Reshaping a minibinder for a DUF559 protein

The target, a DUF559 domain-containing protein from Pyramidobacter: MLKNDFAKSISKNTDESFELEFAFAAPERRWRADIAFPRVKVAVEIDGGTWTLGRHNRPGSVLKDMEKGNGYATRGWLVFHAPWEWIEDGEKVSELKEAVCKAIEKRQIEIFYGLGR

The starting binder, 92 residues long: GIEIVKDANGGAIYAAYVPDEKKAMIMIRKRGISKEKVKETLKKILSKYPAKEIIVEVLNKGVPTLLESDDPEEIIKNVLEVMEKLDEEDKQ

Predicted structure:
């Protein structure tokens, strides 16, 4: 619910639609963005803490993270990462929301003025 | 020069003027701005920037609608009509 509420808030403030669990690399790869704004290619990944015990019990997780990050980069995505703790923290969530909204706005402007040449 | 105009409701209107082409390019995020505010803002922009080509994008829920005219009164009317049509669609 917090992930969806966060995405809705950004969508409302930017007039940009979002998708949860978006397959940004289909059909080539099964990677999914936690939150995606596909028209502007902005994504937000809500990560578990890097110090969880699961990190040592998930062989290849670091490599998979790198591959996914490169997958975003080669496809032109701007990706924000936040731990769950930030989404539950009123001040941190506001800082993240502002940053994501600004990135969306910049891309909305770039799309329109690039087409109007 | 390019001039970007932001509405008090979070920057719902952005404008650029390309002097060499006398082209005004205006982007409107429909959500969070009234038709009355859009009308007044467009009048101000288009009176300040005399353009022979006016392009307006109305963005609603990530979907752009493009409008073009060489007449400020015509483009304002058309923008308001599009915003009204989008309001009707949003109710469905």
């Amino acid at each position: 619910m917090l992930k969806n509420d966060f995405a809705k808030s950004i969508s409302k403030n930017t007039d940009e639609s979002f998708e949860l669990e978006f397959a940004f690399a289909a059909p080539e790869r099964r990677w999914r963005a936690d939150i995606a704004f596909p028209r502007v290619k902005v994504a937000v990944e809500i990560d578990g803490g890097t110090w969880t015990l699961g990190r040592h019990n998930r062989p290849g997780s670091v490599l998979k993270d790198m591959e996914k990050g490169n997958g975003y980069a080669t496809r032109g995505w701007l990706v924000f990462h936040a731990p769950w703790e930030w989404i539950e923290d009123g001040e941190k969530v506001s800082e993240l929301k502002e940053a994501v909204c600004k990135a969306i706005e910049k891309r909305q402007i770039e799309i329109f003025y690039g087409l109007g040449r | 020069g390019i001039e970007i105009v932001k509405d008090a409701n979070g920057g719902a209107i952005y404008a650029a003027y390309v002097p060499d082409e006398k082209k005004a390019m205006i982007m409107i995020r429909k959500r969070g701005i009234s038709k009355e505010k859009v009308k007044e803002t467009l009048k101000k922009i288009l009176s300040k920037y005399p353009a022979k080509e006016i392009i307006v994008e109305v963005l609603n829920k990530g979907v752009p609608t493009l409008l073009e005219s060489d007449d400020p009164e015509e483009i304002i009317k058309n923008v308001l009509e599009v915003m009204e049509k989008l309001d009707e669609e949003d109710k469905q």

The site has two parts. One is a helical surface carrying the target's E105, Q108, I109, F112, Y113, L115 and G116. The other runs from helical S11–T14 into the loop D15–S17, joined by R39. The binder meets them with its strands and loops.

Every complex here is computed, and every outcome is a prediction drawn from it, with nothing measured. Swaps are always in the binder, and the residues they touch are the target's. Each round edits the best design so far, which we call the template.

We begin with K6E/A15L/R29V. Loop residue K6 forms a salt bridge with target E105, while on the strands A15 grazes Y113 and R29 rests against T14. Our model estimates that the swaps diminish binding. It cannot place this variant reliably, but a glutamate facing E105 plausibly turns attraction into repulsion.

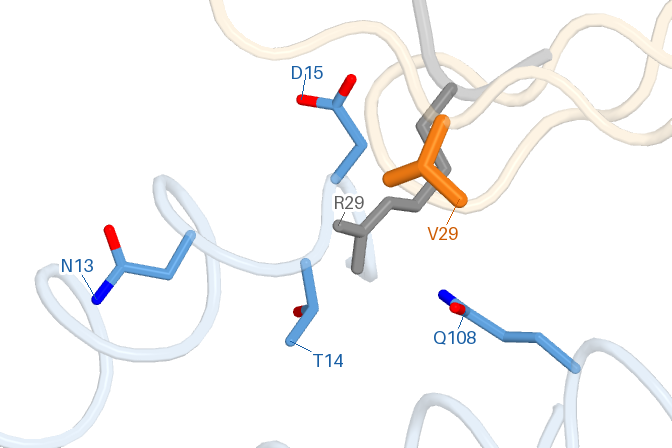
R29V near target N13, T14, D15 and Q108, with the old side chain gray, the new one orange and the target blue. Dashes in these pictures mark polar contacts in a single prediction; the text follows the consensus of the predictions, so the two can differ.

Next comes Y14I/M27A/E57M, all on strands. Y14 hydrogen-bonds to target E105 and touches I109, M27 covers Q108 and F112, and E57 also meets F112. Predicted binding deteriorates sharply, and no dependable complex emerges. Smaller side chains at 14 and 27 may leave the helix poorly covered.

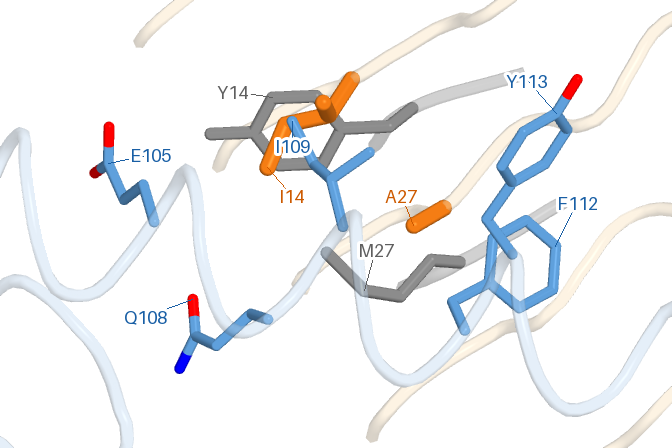
Y14I/M27A with target E105, Q108, I109, F112 and Y113.

In K37E/N60H, helical K37 has no lasting partner, and N60, on the third strand, only brushes target D15. According to the prediction, the pair makes the binder far better at holding the target. H60 lies against D15 and hydrogen-bonds to it, binder R31 gains a salt bridge to D15, and binder R29 reaches E105. Histidine suits a carboxylate and is the likelier cause, since E37 stays off the interface, but neither swap is tested alone. This becomes the template.

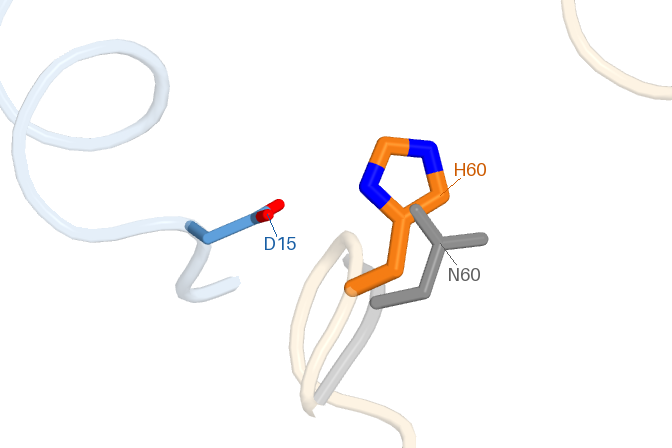
N60H beside target D15.

A16Q/I55K/L66F alters three strands, where A16 touches target Y113, and I55 and L66 flank F112. The trio is worth a look, because it is predicted to impair binding severely. Q16 and F66 keep their partners, but K55 hardly reaches F112, and binder R29 loses E105. A charged lysine probably makes a poor neighbor for that ring.

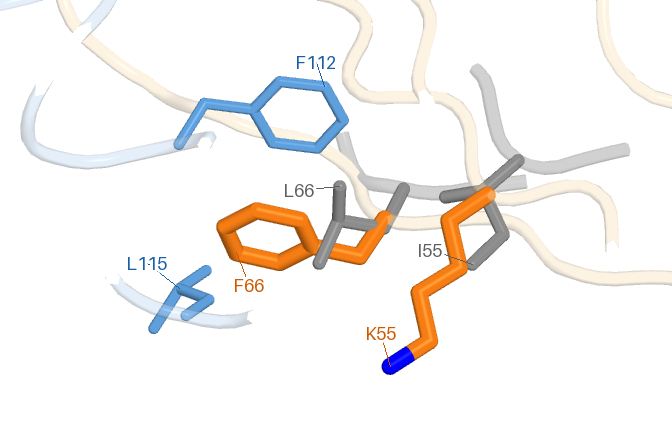
I55K/L66F with target F112 and L115.

Now take E57I/H60Y, replacing the glutamate against target F112 and the histidine bonded to D15. Once these are in the sequence, expected affinity is much lower. The binding geometry is uncertain, though tyrosine may be too long to reproduce histidine's bond.

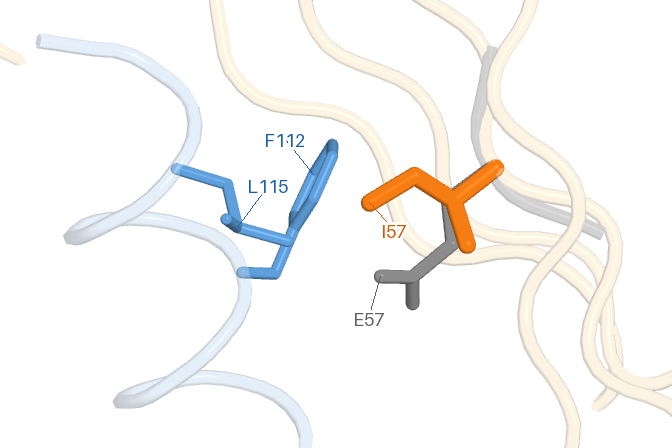
E57I near target F112 and L115.

G11A/K30E/K61L moves to the loops. G11 skims target E105, while K30 and K61 hold D15 through their backbones. Next to the template, this variant is predicted to bind far worse. The backbone bonds survive, but E30 puts a negative charge near D15, and binder R29 loses its salt bridge to E105. Repulsion is a likely contributor.

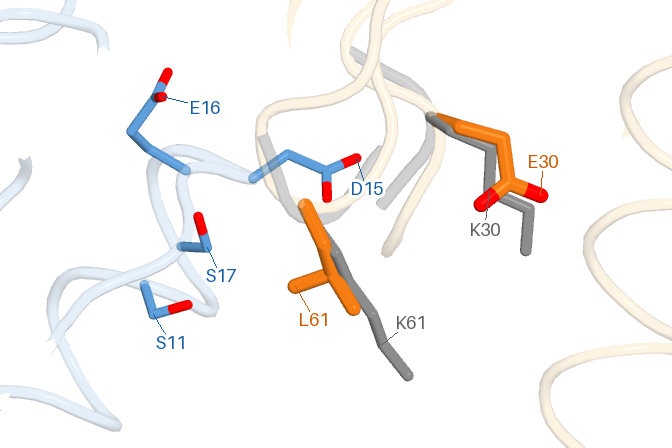
K61L/K30E with target S11, D15, E16 and S17.

With Y14K/M27L we return to the strands. Y14 touches target E105, I109 and Y113, and M27 spans Q108, I109 and F112. Our model estimates that binding diminishes. L27 keeps methionine's partners, whereas K14 retains only I109, and binder R29 loses its bond to Q108. The lysine seems the more disruptive swap, finding no salt bridge with E105.

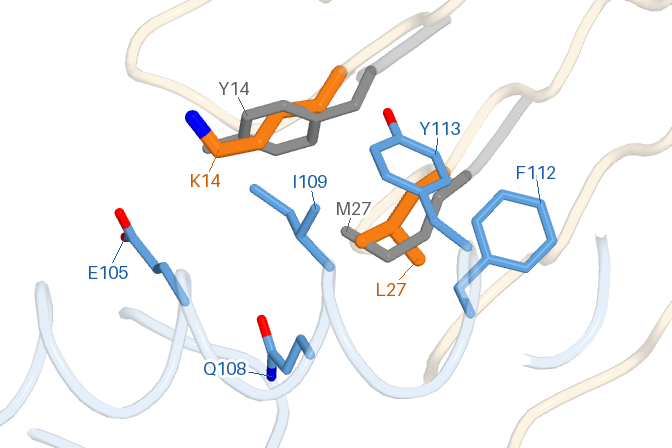
M27L/Y14K with target E105, Q108, I109, F112 and Y113.

G11N/M27W/L59E changes the glycine near target E105, that same methionine, and a third-strand leucine resting on Q108. Modelled binding deteriorates greatly, with no trustworthy placement. Tryptophan may crowd the helix, and glutamate brings charge to a spot that was nonpolar.

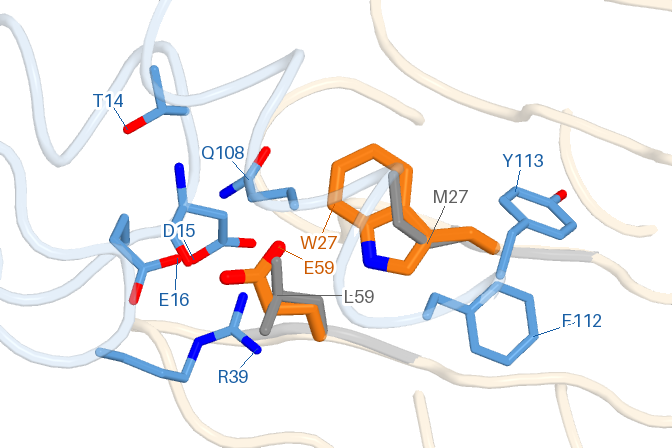
M27W/L59E laid onto the earlier design's pose, with target D15, R39, Q108 and F112.

Consider M25K/R29T/G62L. On the second strand, M25 covers target F112 and Y113, and R29 engages T14, E105 and Q108. Loop residue G62 bonds to D15, backbone to backbone. The prediction makes this binder much worse at holding the target, and leaves its position unresolved. Each swap could hurt: lysine puts charge against aromatic rings, threonine is short, and leucine restricts the loop.

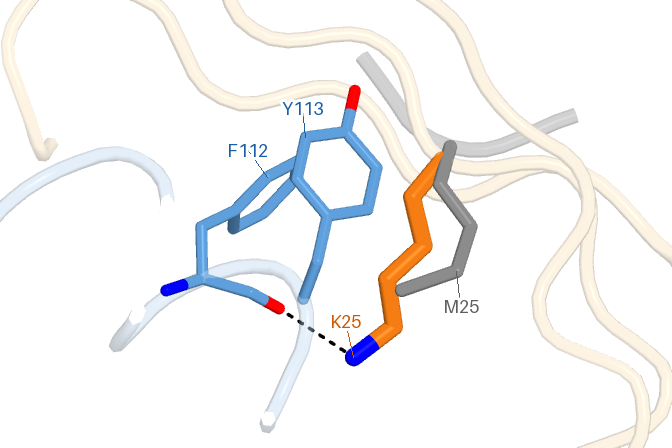
M25K beside target F112 and Y113.

K30N/E57Y/H60Y replaces K30 and H60, both bonded to target D15, and E57, beside F112. These swaps merit attention because they badly impair predicted binding. No convincing complex forms in the model. Both H60Y variants fare poorly, but both also change position 57, so we cannot separate the effects.

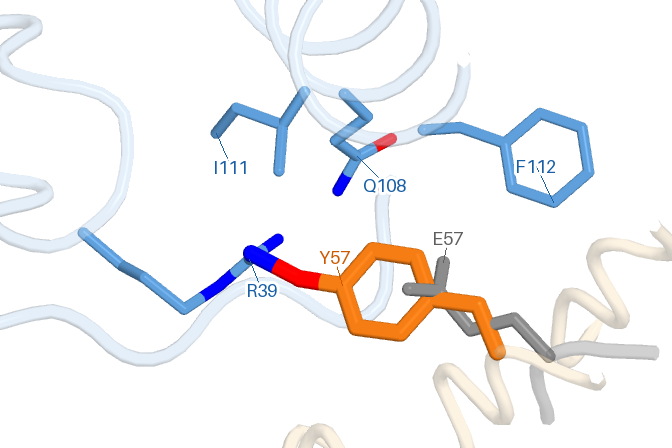
E57Y with target R39, Q108, I111 and F112.

In Y14R/R29L/L59Q, all three original residues face the target helix: Y14 and R29 share E105, and L59 meets Q108. With the swaps in place, affinity is expected to be far lower. The pose is unreliable, but leucine cannot supply arginine's polar bonds, and an arginine at 14 apparently does not compensate.

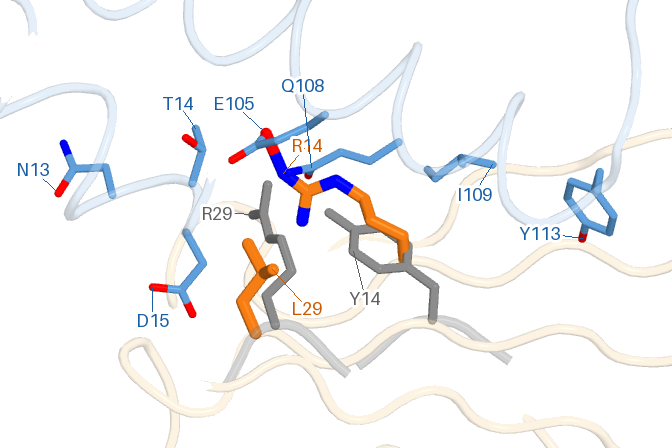
R29L/Y14R with target T14, E105, Q108 and I109.

Y14G/R29Q again replaces the tyrosine over target E105 and I109 and the arginine paired with E105. Compared with the template, it binds much worse in the model. Q29 still reaches T14 and Q108, but neither new residue touches E105, and binder M27 slips off I109. Losing both ring and charge probably loosens this edge.

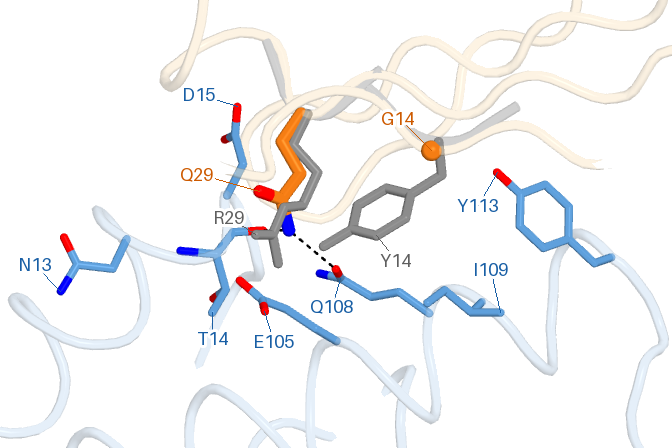
R29Q/Y14G with target T14, E105, Q108 and I109.

K6M/R29F exchanges two basic residues, each salt-bridged to target E105. The model estimates a steep fall in binding and cannot settle on an arrangement. Hydrophobic replacements would leave that acid without its positive partners.

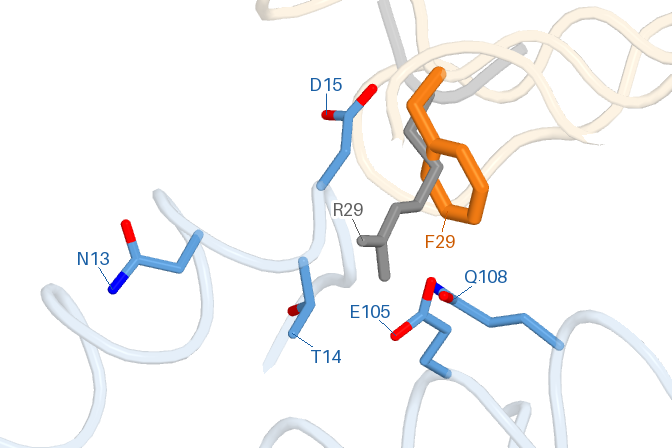
R29F near target N13, T14, E105 and Q108.

H60F/G62L concerns target D15, which H60 holds by its side chain and G62 by its backbone. Computed binding deteriorates heavily. We have no reliable contacts to inspect, but phenylalanine cannot donate histidine's hydrogen bond, and leucine may crowd the loop.

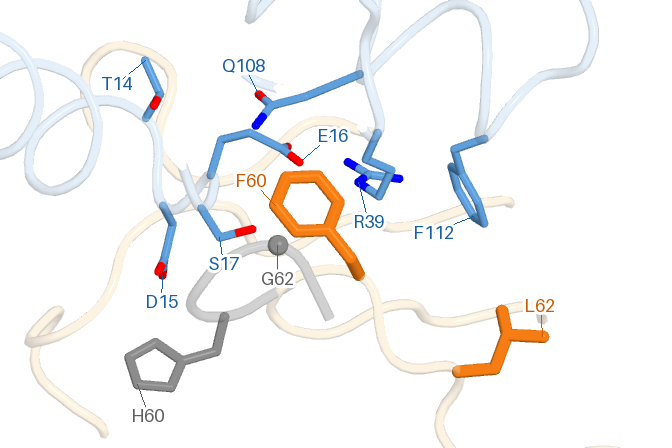
H60F/G62L laid onto the earlier design's pose, with target D15, E16, S17 and R39.

R29K/L59P/L66V changes the arginine at target E105 and the leucines on Q108 and F112. The resulting binder is predicted to hold the target far less well, in no well-defined position. Lysine preserves the charge, but proline can break a strand, so this says little about lysine itself.

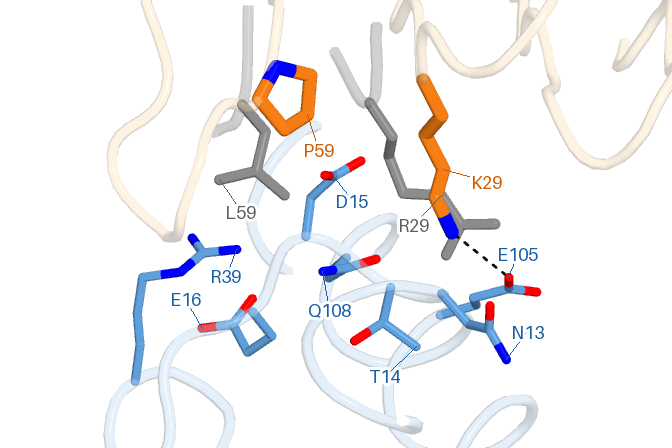
R29K/L59P with target T14, D15, E105 and Q108.

In I4N/M27I/H60D, loop residue I4 grazes target I109, M27 spans the helix, and H60 bonds to D15. The set is instructive because it strongly impairs modelled binding. N4 loses touch, I27 gives up Q108, and binder Y14 and R29 lose their bonds to E105. D60 sets one acid beside another, so repulsion from D15 probably contributes.

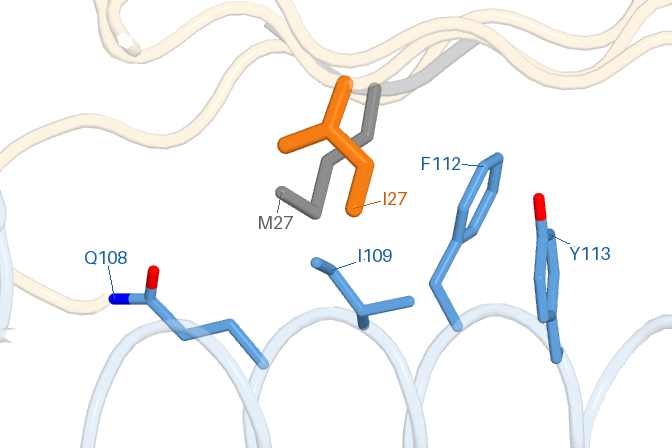
M27I with target Q108, I109, F112 and Y113.

Then we have I13K/A15N/A24V. Loop residue I13 and strand residue A24 have no stable partners, and A15 just reaches target Y113. Once these swaps are in, predicted affinity is higher. N15 lies against I109, binder Y17 gains Y113, and binder L66 gains L115, while binder Y14 lets go of E105 and I109. K13 and V24 remain off the interface. The first strand seems to settle differently on the helix, though no single swap can be credited. All three carry forward.

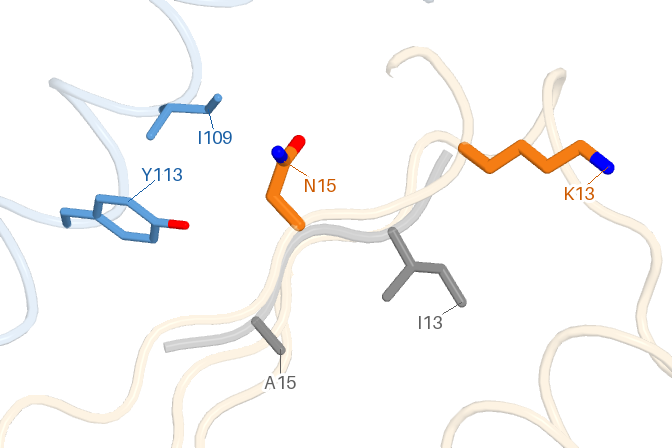
A15N/I13K near target I109 and Y113, with the old binder laid onto the new pose.

The best design overall therefore carries I13K/A15N/A24V/K37E/N60H. It has a confidently modelled interface and is predicted to bind far better than the start.

Its sequence: GIEIVKDANGGAKYNAYVPDEKKVMIMIRKRGISKEEVKETLKKILSKYPAKEIIVEVLHKGVPTLLESDDPEEIIKNVLEVMEKLDEEDKQ

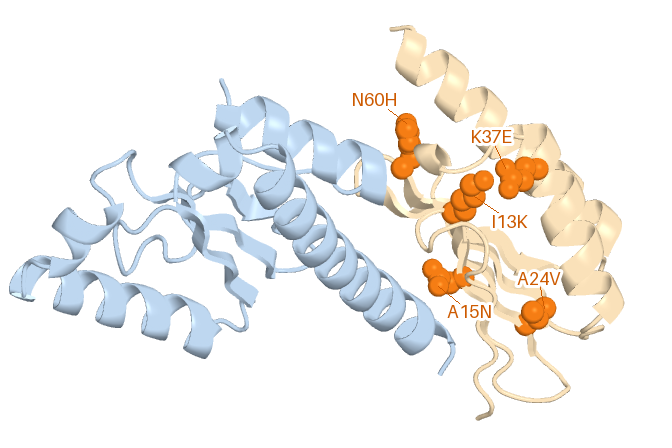
The final complex, target pale blue and binder pale orange, with side chains that differ from the start as orange spheres.

So what does this target want? Because swaps come in groups, the predictions favor patterns more firmly than individual residues. Along the helix they favor largely nonpolar cover: binder M25, M27, I55 and L66 around target F112, L59 on Q108, and N15 and Y17 against I109 and Y113. Binder E57 also rests on F112, and no variant replacing it improves. Position 29 favors arginine, long and polar enough to reach T14, E105 and Q108.

At target D15, the predictions favor histidine at binder position 60, arginine at 31, and backbone bonds from K30, K61 and G62. They disfavor acids near D15 or E105, lysines against the target's aromatic rings, bulky replacements at 27, 60 or 62, and proline in the third strand.